# Side chains at the interface: a minibinder for an invasion associated locus B family protein

The surface covered by this binder consisted mostly of β-strands, bordered by loops, and it mixed nonpolar side chains with small polar and acidic ones. It belonged to an invasion associated locus B family protein from an unclassified Devosia.

Target sequence: MKALISAALLLMASPALAQQAALPGGASALNEAHGSWTVNCALVEAGKDCAFSQTAGNPQTGSALVAVELAAPTGNKAEGMLLTAFGLRLDAGVQLGIDGQQLGQARPFLTCVETGCLVPLDFDEVALSAMKVGTMLEVTGVKVDDGQPVTVTLSLAGFTAAYNRTAELAQ

The starting design was a helical minibinder of 80 residues: ESLVSDDFTPEEKELAKKLRDALKRGADFAEILNIGLKIGKVNVRAFYSVLAIMARDPSYGGYSIQEFLQFIRAVYRHNR

Here is the predicted structure of the unmutated complex.
Amino acid sequence: MKALISAALLLMASPALAQQAALPGGASALNEAHGSWTVNCALVEAGKDCAFSQTAGNPQTGSALVAVELAAPTGNKAEGMLLTAFGLRLDAGVQLGIDGQQLGQARPFLTCVETGCLVPLDFDEVALSAMKVGTMLEVTGVKVDDGQPVTVTLSLAGFTAAYNRTAELAQ
Amino acid sequence: ESLVSDDFTPEEKELAKKLRDALKRGADFAEILNIGLKIGKVNVRAFYSVLAIMARDPSYGGYSIQEFLQFIRAVYRHNR
Repeated sequence: MKALISAALLLMASPALAQQAALPGGASALNEAHGSWTVNCALVEAGKDCAFSQTAGNPQTGSALVAVELAAPTGNKAEGMLLTAFGLRLDAGVQLGIDGQQLGQARPFLTCVETGCLVPLDFDEVALSAMKVGTMLEVTGVKVDDGQPVTVTLSLAGFTAAYNRTAELAQ
Repeated sequence: ESLVSDDFTPEEKELAKKLRDALKRGADFAEILNIGLKIGKVNVRAFYSVLAIMARDPSYGGYSIQEFLQFIRAVYRHNR
């Protein structure tokens, strides 16, 4: 009776863990490229944390590191975090754009850390739909030195595939 | 020391010590993330500044920019 109860409890736990924790090949972590975007998952106690991301910077100019990370979408919305280089006016925030069209209002900085400055991202369905059909995501800050804009672009090639794959893996 | 804050509860202080120790031994990212998600309060500047240094310092395991952002986003959103 104790062994049967223990076996039943293990069986019940095993299917639930397999559904939530399973990644391709039984891996505990996953990294997949989709165009310019990378899908990453890590297994944690609560299940999977899956996100997709891109890092950009121009080594030829020594230019600004920009990185974006978006968590698995929920309800056609996505939360994320943007990392920018230092040297931007924080009170100006960061203006996003897609193919020359502004994407909402300038977004406030959260704080700066040793690698750069952080901007929380909250994209609604309209913003995500625009990214799925767009070519370039523009990230624009205002330089401290001269008050001039500086723009770094991120390719949207593979955005839809990474979005869909991240949503699928997070289930 | 920057991982431990006076306004952390005793449980949070212990988790911050576990996080520091795991970072020092170069634990895999899933372990790092799981410890971070258990911390109920985050001092954003002190906490993430230490992780940013450790992500760039090979002696602390050399976590990628992607892993750094995943950690920050997950822990920040979970503890807001």

All structures and effects on binding were computed rather than measured. Each mutant was built on the best design so far, called the incumbent, and was compared with it.

## 1. Arg45Asp and Arg73Ala

The binder's Arg45, in helix 3, had no steady contact with the target. Its Arg73, in helix 4, formed salt bridges with target Asp49 and Glu69 and lay against Glu69, Ala71, Gly80 and Met81.

In this binder, Arg45Asp together with Arg73Ala was predicted to boost binding, and both were carried forward.

Asp45 also stayed off the target, while Ala73 only grazed target Glu69 and Met81. Elsewhere, binder Asp28 gained a hydrogen bond to target Ser28, and binder Ala55 and Arg56 met target Glu114, although binder Gln66 and Arg77 lost some contacts. Removing a long side chain may have let the helices settle differently, which would show that salt bridges are not always worth the room they take. Neither mutation was tested alone, so the credit could not be divided.

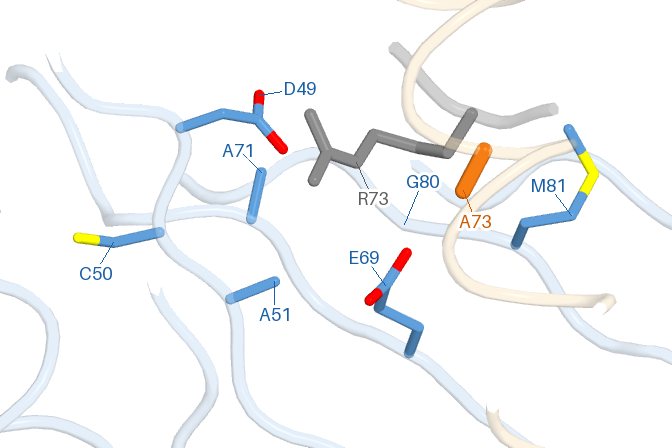
Arg73Ala, with the old side chain in gray, the new one in orange, and target residues including Asp49, Glu69 and Met81 in blue. Only one of the repeated predictions is pictured each time, with dashes for its possible hydrogen bonds; the description keeps to bonds found in a majority of the models.

## 2. Gln70Phe

In the new incumbent, Gln70 of helix 4 made only glancing contact with target Asn40 and Glu69.

One would expect the Gln70Phe mutant, compared with the incumbent, to bind the target more tightly. It became the incumbent in turn.

The ring rested against target Asn40, Asp49, Ala51 and Glu69. Even polar and charged residues have carbon atoms that a nonpolar neighbor can cover, and a hydrophobic side chain probably suited this patch of strands better than a loosely engaged amide.

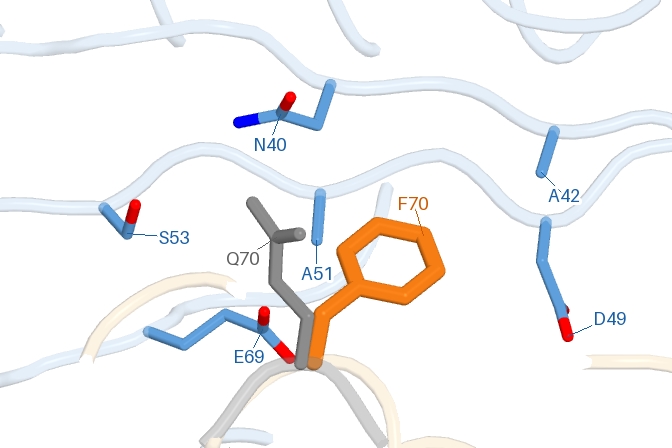
Gln70Phe beside target Asn40, Asp49, Ala51 and Glu69.

## 3. Phe29Met and Asn34Ala

Both mutations fell in the binder's helix 2. Phe29 had leaned on target Ala42, while Asn34 had touched target Val44 and hydrogen-bonded to the backbone of Leu43 and Glu45.

With Phe29Met and Asn34Ala in place, the modelled binder appeared to underperform the incumbent by a wide margin, and the pair was dropped.

Met29 merely brushed target Ala29 and Ala42, and Ala34 hardly reached Val44. The salt bridge from binder Lys38 to target Glu45 also disappeared. An alanine side chain cannot form hydrogen bonds, which plausibly loosened this edge of the interface, but the loss of the aromatic ring may have contributed too.

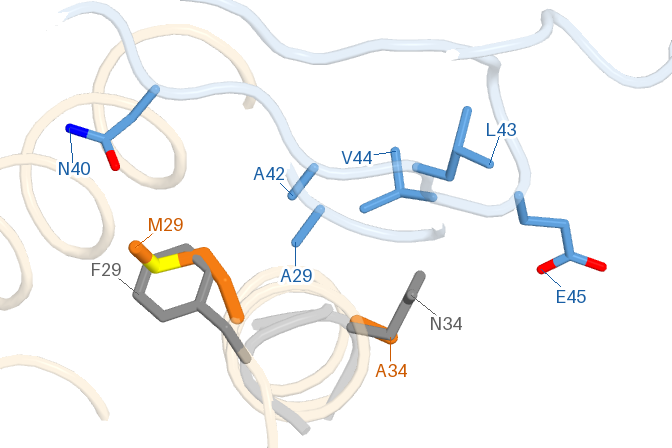
Asn34Ala and Phe29Met with target Ala29, Ala42, Leu43, Val44 and Glu45.

## 4. Tyr76Arg and Arg77Glu

Near the end of helix 4, binder Tyr76 had covered target Met81, Leu110 and Pro120. Its neighbor Arg77 had formed a salt bridge with target Glu69 and touched Ala71.

Carrying Tyr76Arg and Arg77Glu, the design was predicted to be a far weaker binder than the incumbent and was set aside.

The mutant could not be placed reliably on the target, so there were no new contacts to interpret. Chemistry suggested two possible causes: arginine brought a charge to a nonpolar patch, and glutamate put a negative charge near acidic target residues.

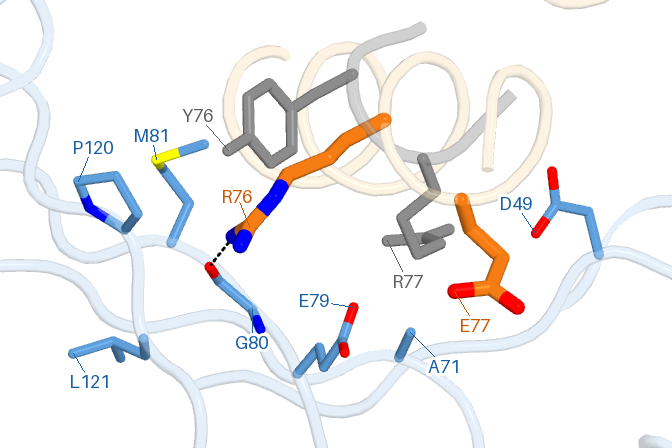
Tyr76Arg and Arg77Glu, shown with target residues including Asp49, Glu79, Met81 and Pro120.

## 5. Thr9Ser

Thr9 sat in a binder loop and made no lasting contact with the target.

In this binder, Thr9Ser did not appreciably alter predicted binding, and the incumbent kept its threonine.

Serine likewise stayed clear of the target. Keeping the hydroxyl and removing a methyl group away from the interface presumably changed little that mattered to binding.

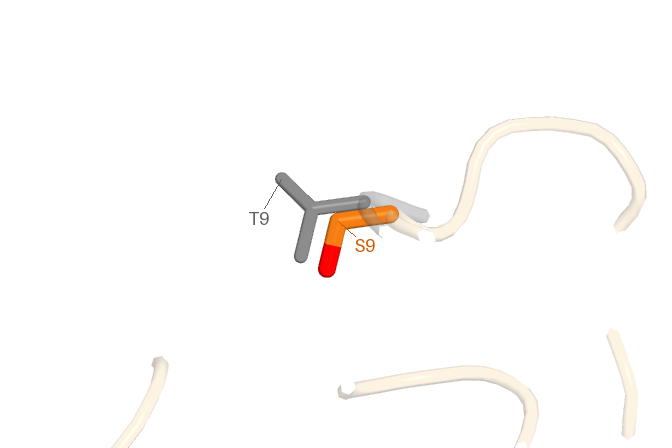
Thr9Ser, with no target residue near enough to be drawn.

## 6. Arg56Tyr and Tyr76Ile

Binder Arg56, in helix 3, had lain against target Glu114 and formed a salt bridge with it. Binder Tyr76 had spanned target Met81, Leu110 and Pro120.

One would expect this double mutant to bind the target much more weakly than the incumbent, which stayed in place.

Tyr56 scarcely touched target Glu114, and Ile76 reached only Met81. Binder Tyr48, Ile65 and Ile72 lost their contacts, while binder Gln66 and Phe68 gained some. Isoleucine was probably too short to cover the patch under the tyrosine ring, though the missing salt bridge could also account for the decline.

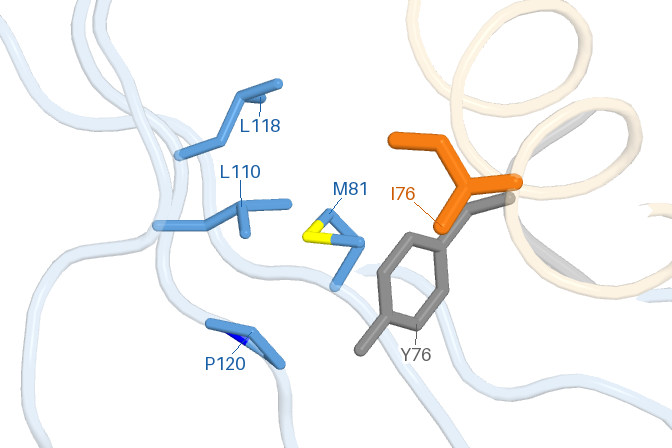
Tyr76Ile with target Met81, Leu110, Leu118 and Pro120.

## 7. Leu37Glu and Ala73Phe

Leu37, in the binder's helix 2, had rested on target Val44. Binder Ala73 had lightly touched target Glu69 and Met81.

With Leu37Glu and Ala73Phe in place, the binder appeared in the prediction to fall far short of the incumbent. Neither was retained.

Glu37 found no steady partner. Phe73 pressed against target Glu69, Leu70, Ala71, Glu79, Gly80 and Met81, yet the binder lost its hold on target Ser28 and the backbone of Leu43. Restoring bulk at position 73 may have shifted the binder, or glutamate may have cost helix 2 its nonpolar support. Extensive contact by one side chain did not guarantee a better design.

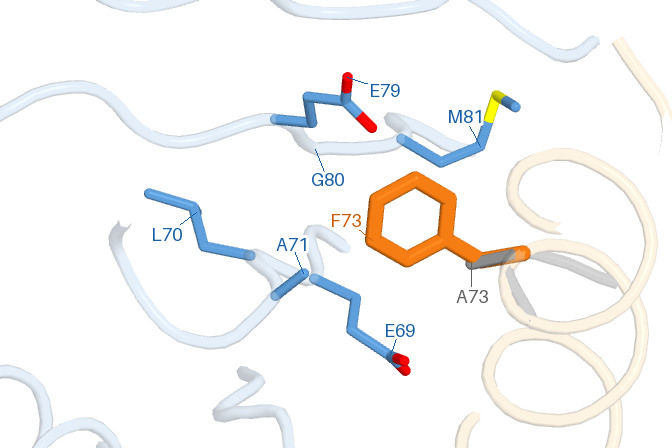
Ala73Phe among target Glu69, Leu70, Ala71, Glu79, Gly80 and Met81.

## 8. Leu33Glu and Leu37Phe

These binder leucines, a turn apart on helix 2, had both been in contact with target Val44.

Carrying Leu33Glu and Leu37Phe, the mutant was probably, as modelled, a much weaker binder than the incumbent, and it was discarded.

Glu33 still touched target Val44 but lay close to the negative charge of Asp49, and Phe37 had no steady contact. Links to target Ser28 and the Leu43 backbone were again lost. Repulsion between the carboxylates was a likely contributor, although Leu33Glu was never tested alone.

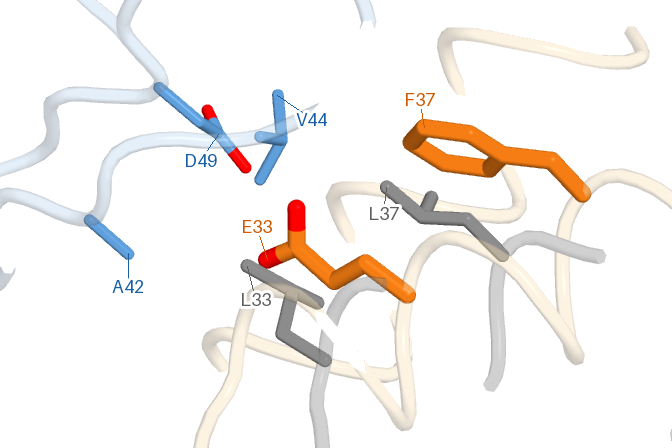
Leu33Glu and Leu37Phe near target Ala42, Val44 and Asp49.

## 9. Asn34Leu

Binder Asn34 had hydrogen-bonded to the target backbone at Leu43 and Glu45 while touching Val44. Leucine offered a similar size without the amide.

In this binder, Asn34Leu sharply reduced predicted binding and was not kept.

Leu34 lay against target Glu45, but the backbone hydrogen bonds were gone, as was the salt bridge from binder Lys38. Because this mutation stood alone, it pointed directly to position 34. The amide probably held helix 2 in register with the target backbone, a job that nonpolar bulk could not do.

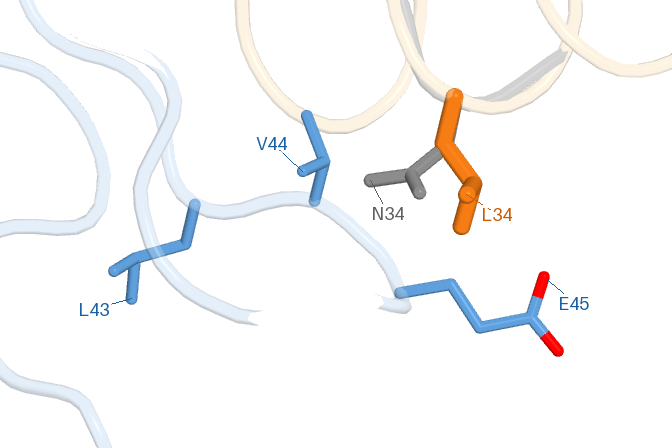
Asn34Leu alongside target Leu43, Val44 and Glu45.

## 10. Ala55Leu and Arg77Phe

Binder Ala55, in helix 3, had touched target Glu114. Binder Arg77 had paired with the charge of target Glu69 and leaned on Ala71.

One would expect this mutant, compared with the incumbent, to bind far more weakly. It was not carried forward.

Leu55 met target Val113 instead, and Phe77 lay on target Glu79 and Gly80. Contacts with target Ser28 vanished, and binder Tyr48 left target Val113. The cause may have been the lost salt bridge, crowding by the larger leucine, or both.

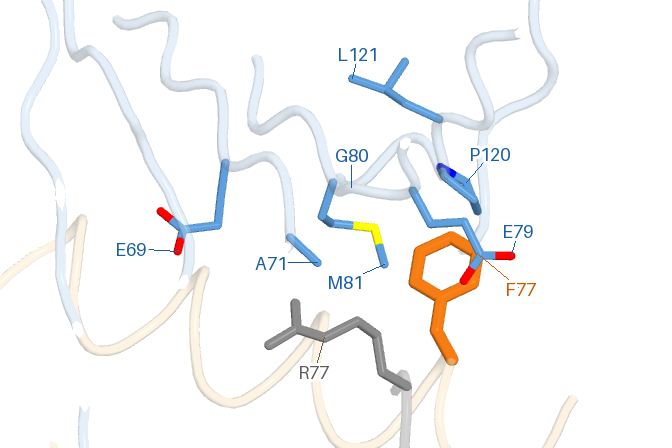
Arg77Phe with target residues including Glu69, Ala71, Glu79 and Gly80.

## 11. Asn34Val and Gln66His

Binder Asn34 had gripped the backbone on either side of target Val44. In helix 4, Gln66 had hydrogen-bonded to target Ser53 and touched Thr55.

With Asn34Val and Gln66His in place, the modelled binder appeared to underperform the incumbent, which was retained.

Val34 touched target Val44 and Glu45 without hydrogen bonding. His66 kept the bond to target Ser53 and lay along Ser53, Gln54 and Thr55. Loss of the amide at position 34 was again the likely cost. The decline was milder than with Asn34Leu, but whether valine was better tolerated or histidine compensated remained unresolved.

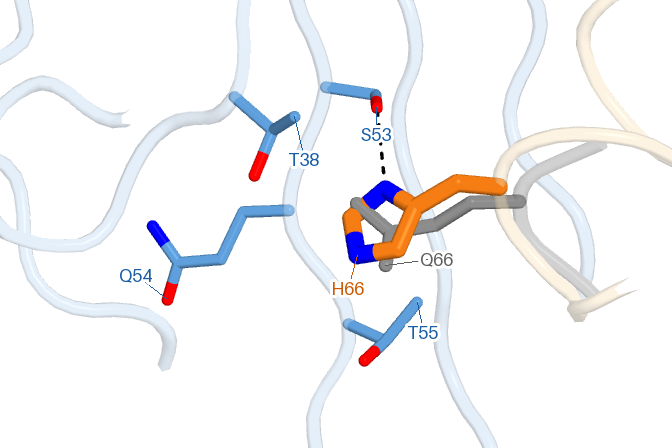
Gln66His near target Thr38, Ser53, Gln54 and Thr55.

## 12. Leu37His

Binder Leu37 had made a simple nonpolar contact with target Val44.

Carrying Leu37His, the design was predicted to be a far weaker binder than the incumbent, so leucine stayed.

His37 still touched target Val44 and added a hydrogen bond to Asp49. However, binder Phe29 left target Ala42, binder Asn34 lost its bond to target Leu43, and binder Tyr48 left target Val113. The polar ring seemed to gain its hydrogen bond at the expense of the surrounding fit.

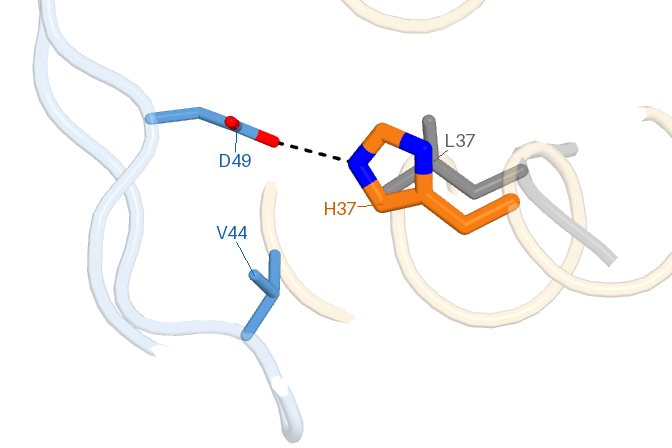
Leu37His with target Val44 and Asp49.

## 13. Phe70Ile

The ring of binder Phe70 had covered target Asn40, Asp49, Ala51 and Glu69.

In this binder, Phe70Ile left computed binding about the same, and the incumbent kept phenylalanine.

Ile70 touched only target Asn40. Binder Ala30 replaced Phe29 against target Ala42, and binder Gln66 settled onto target Ser53 and Gln54. These adjustments may have offset the smaller side chain. Nonpolar character at position 70 seemed to matter more than an aromatic ring.

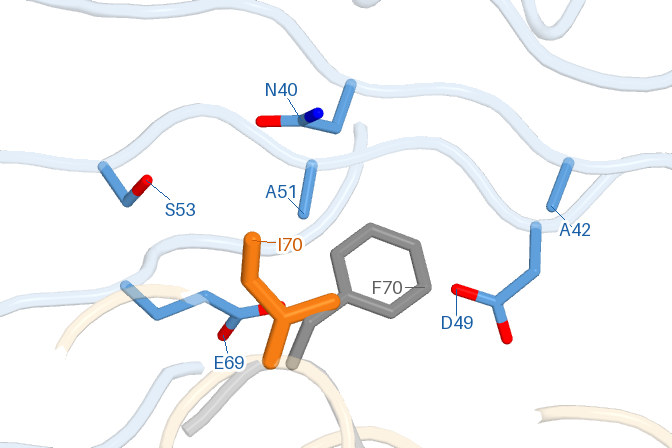
Phe70Ile beside target Asn40, Asp49, Ala51 and Glu69.

## 14. Leu37Phe

Binder Leu37, which had rested on target Val44, was replaced by phenylalanine, this time with binder Leu33 intact.

One would expect the Leu37Phe mutant to bind the target more weakly than the incumbent. It was not adopted.

Phe37 maintained contact with target Val44, while binder His78 lost its hydrogen bond to target Asp49. The local contacts did not explain the decline, though the histidine result also suggested that a flat ring fitted here less well than leucine. The steeper fall in mutant 8 implied that Leu33Glu had added a penalty of its own.

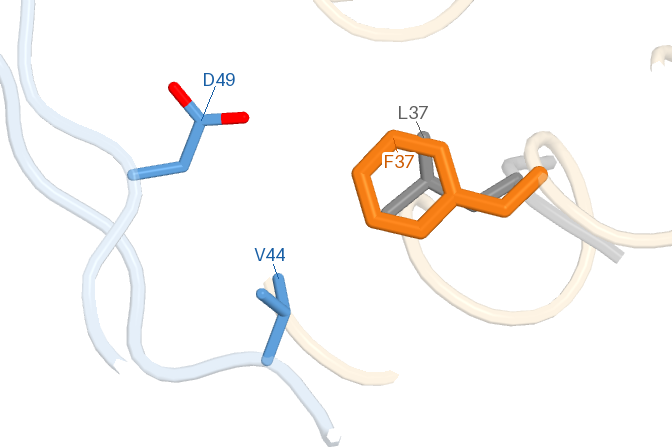
Leu37Phe with target Val44 and Asp49.

## 15. Leu69Lys

Binder Leu69, in helix 4, had nestled among target Ala67, Val68, Glu69, Met81 and Leu83.

With Leu69Lys in place, the binder was predicted to trail far behind the incumbent, and the mutation was rejected.

No dependable arrangement of the complex emerged. Burying a lysine in this largely nonpolar site would strip water from its charge, a cost that the nearby target Glu69 probably could not repay.

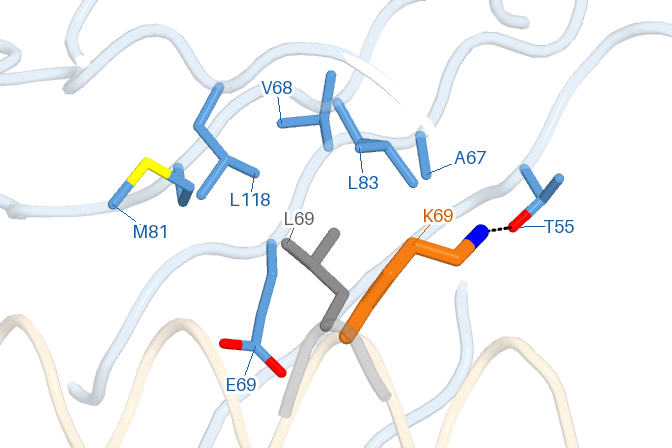
Leu69Lys among target residues including Ala67, Val68, Glu69, Met81 and Leu83.

## The final design and the target's preferences

The best design overall was mutant 2, which carried Arg45Asp, Gln70Phe and Arg73Ala. It was predicted to bind far better than the starting design, and its interface was modelled with confidence.

Final sequence: ESLVSDDFTPEEKELAKKLRDALKRGADFAEILNIGLKIGKVNVDAFYSVLAIMARDPSYGGYSIQEFLFFIAAVYRHNR

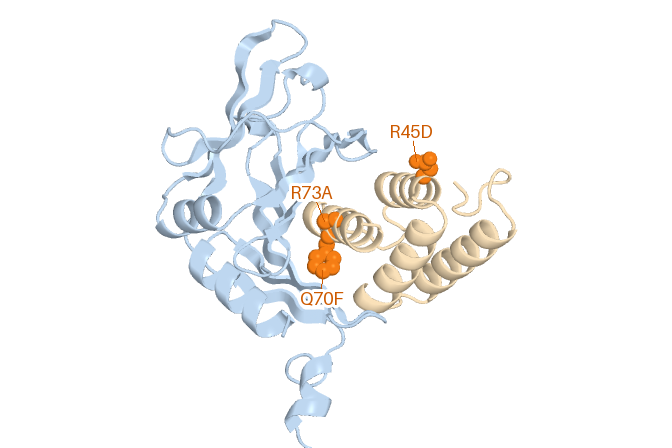
The whole final complex, with the target in pale blue, the binder in pale orange, and the side chains that differ from the start as orange spheres.

On the binder's helix 4, the predictions favored nonpolar side chains against the target's strands: leucine at 69, and phenylalanine or isoleucine at 70. They also favored designs with tyrosine at 76, a small residue at 73 and arginine at 77, along with Ala55 and Arg56 on helix 3 facing target Glu114, although the evidence for these came only from paired mutations.

On helix 2, they favored asparagine at 34 to hydrogen-bond with the target backbone, flanked by leucines at 33 and 37 against target Val44. They argued against nonpolar replacements for binder Asn34, rings at position 37 and lysine at position 69. More tentatively, they argued against bulk at position 73 and against acidic side chains facing the target's Asp49 or Glu69.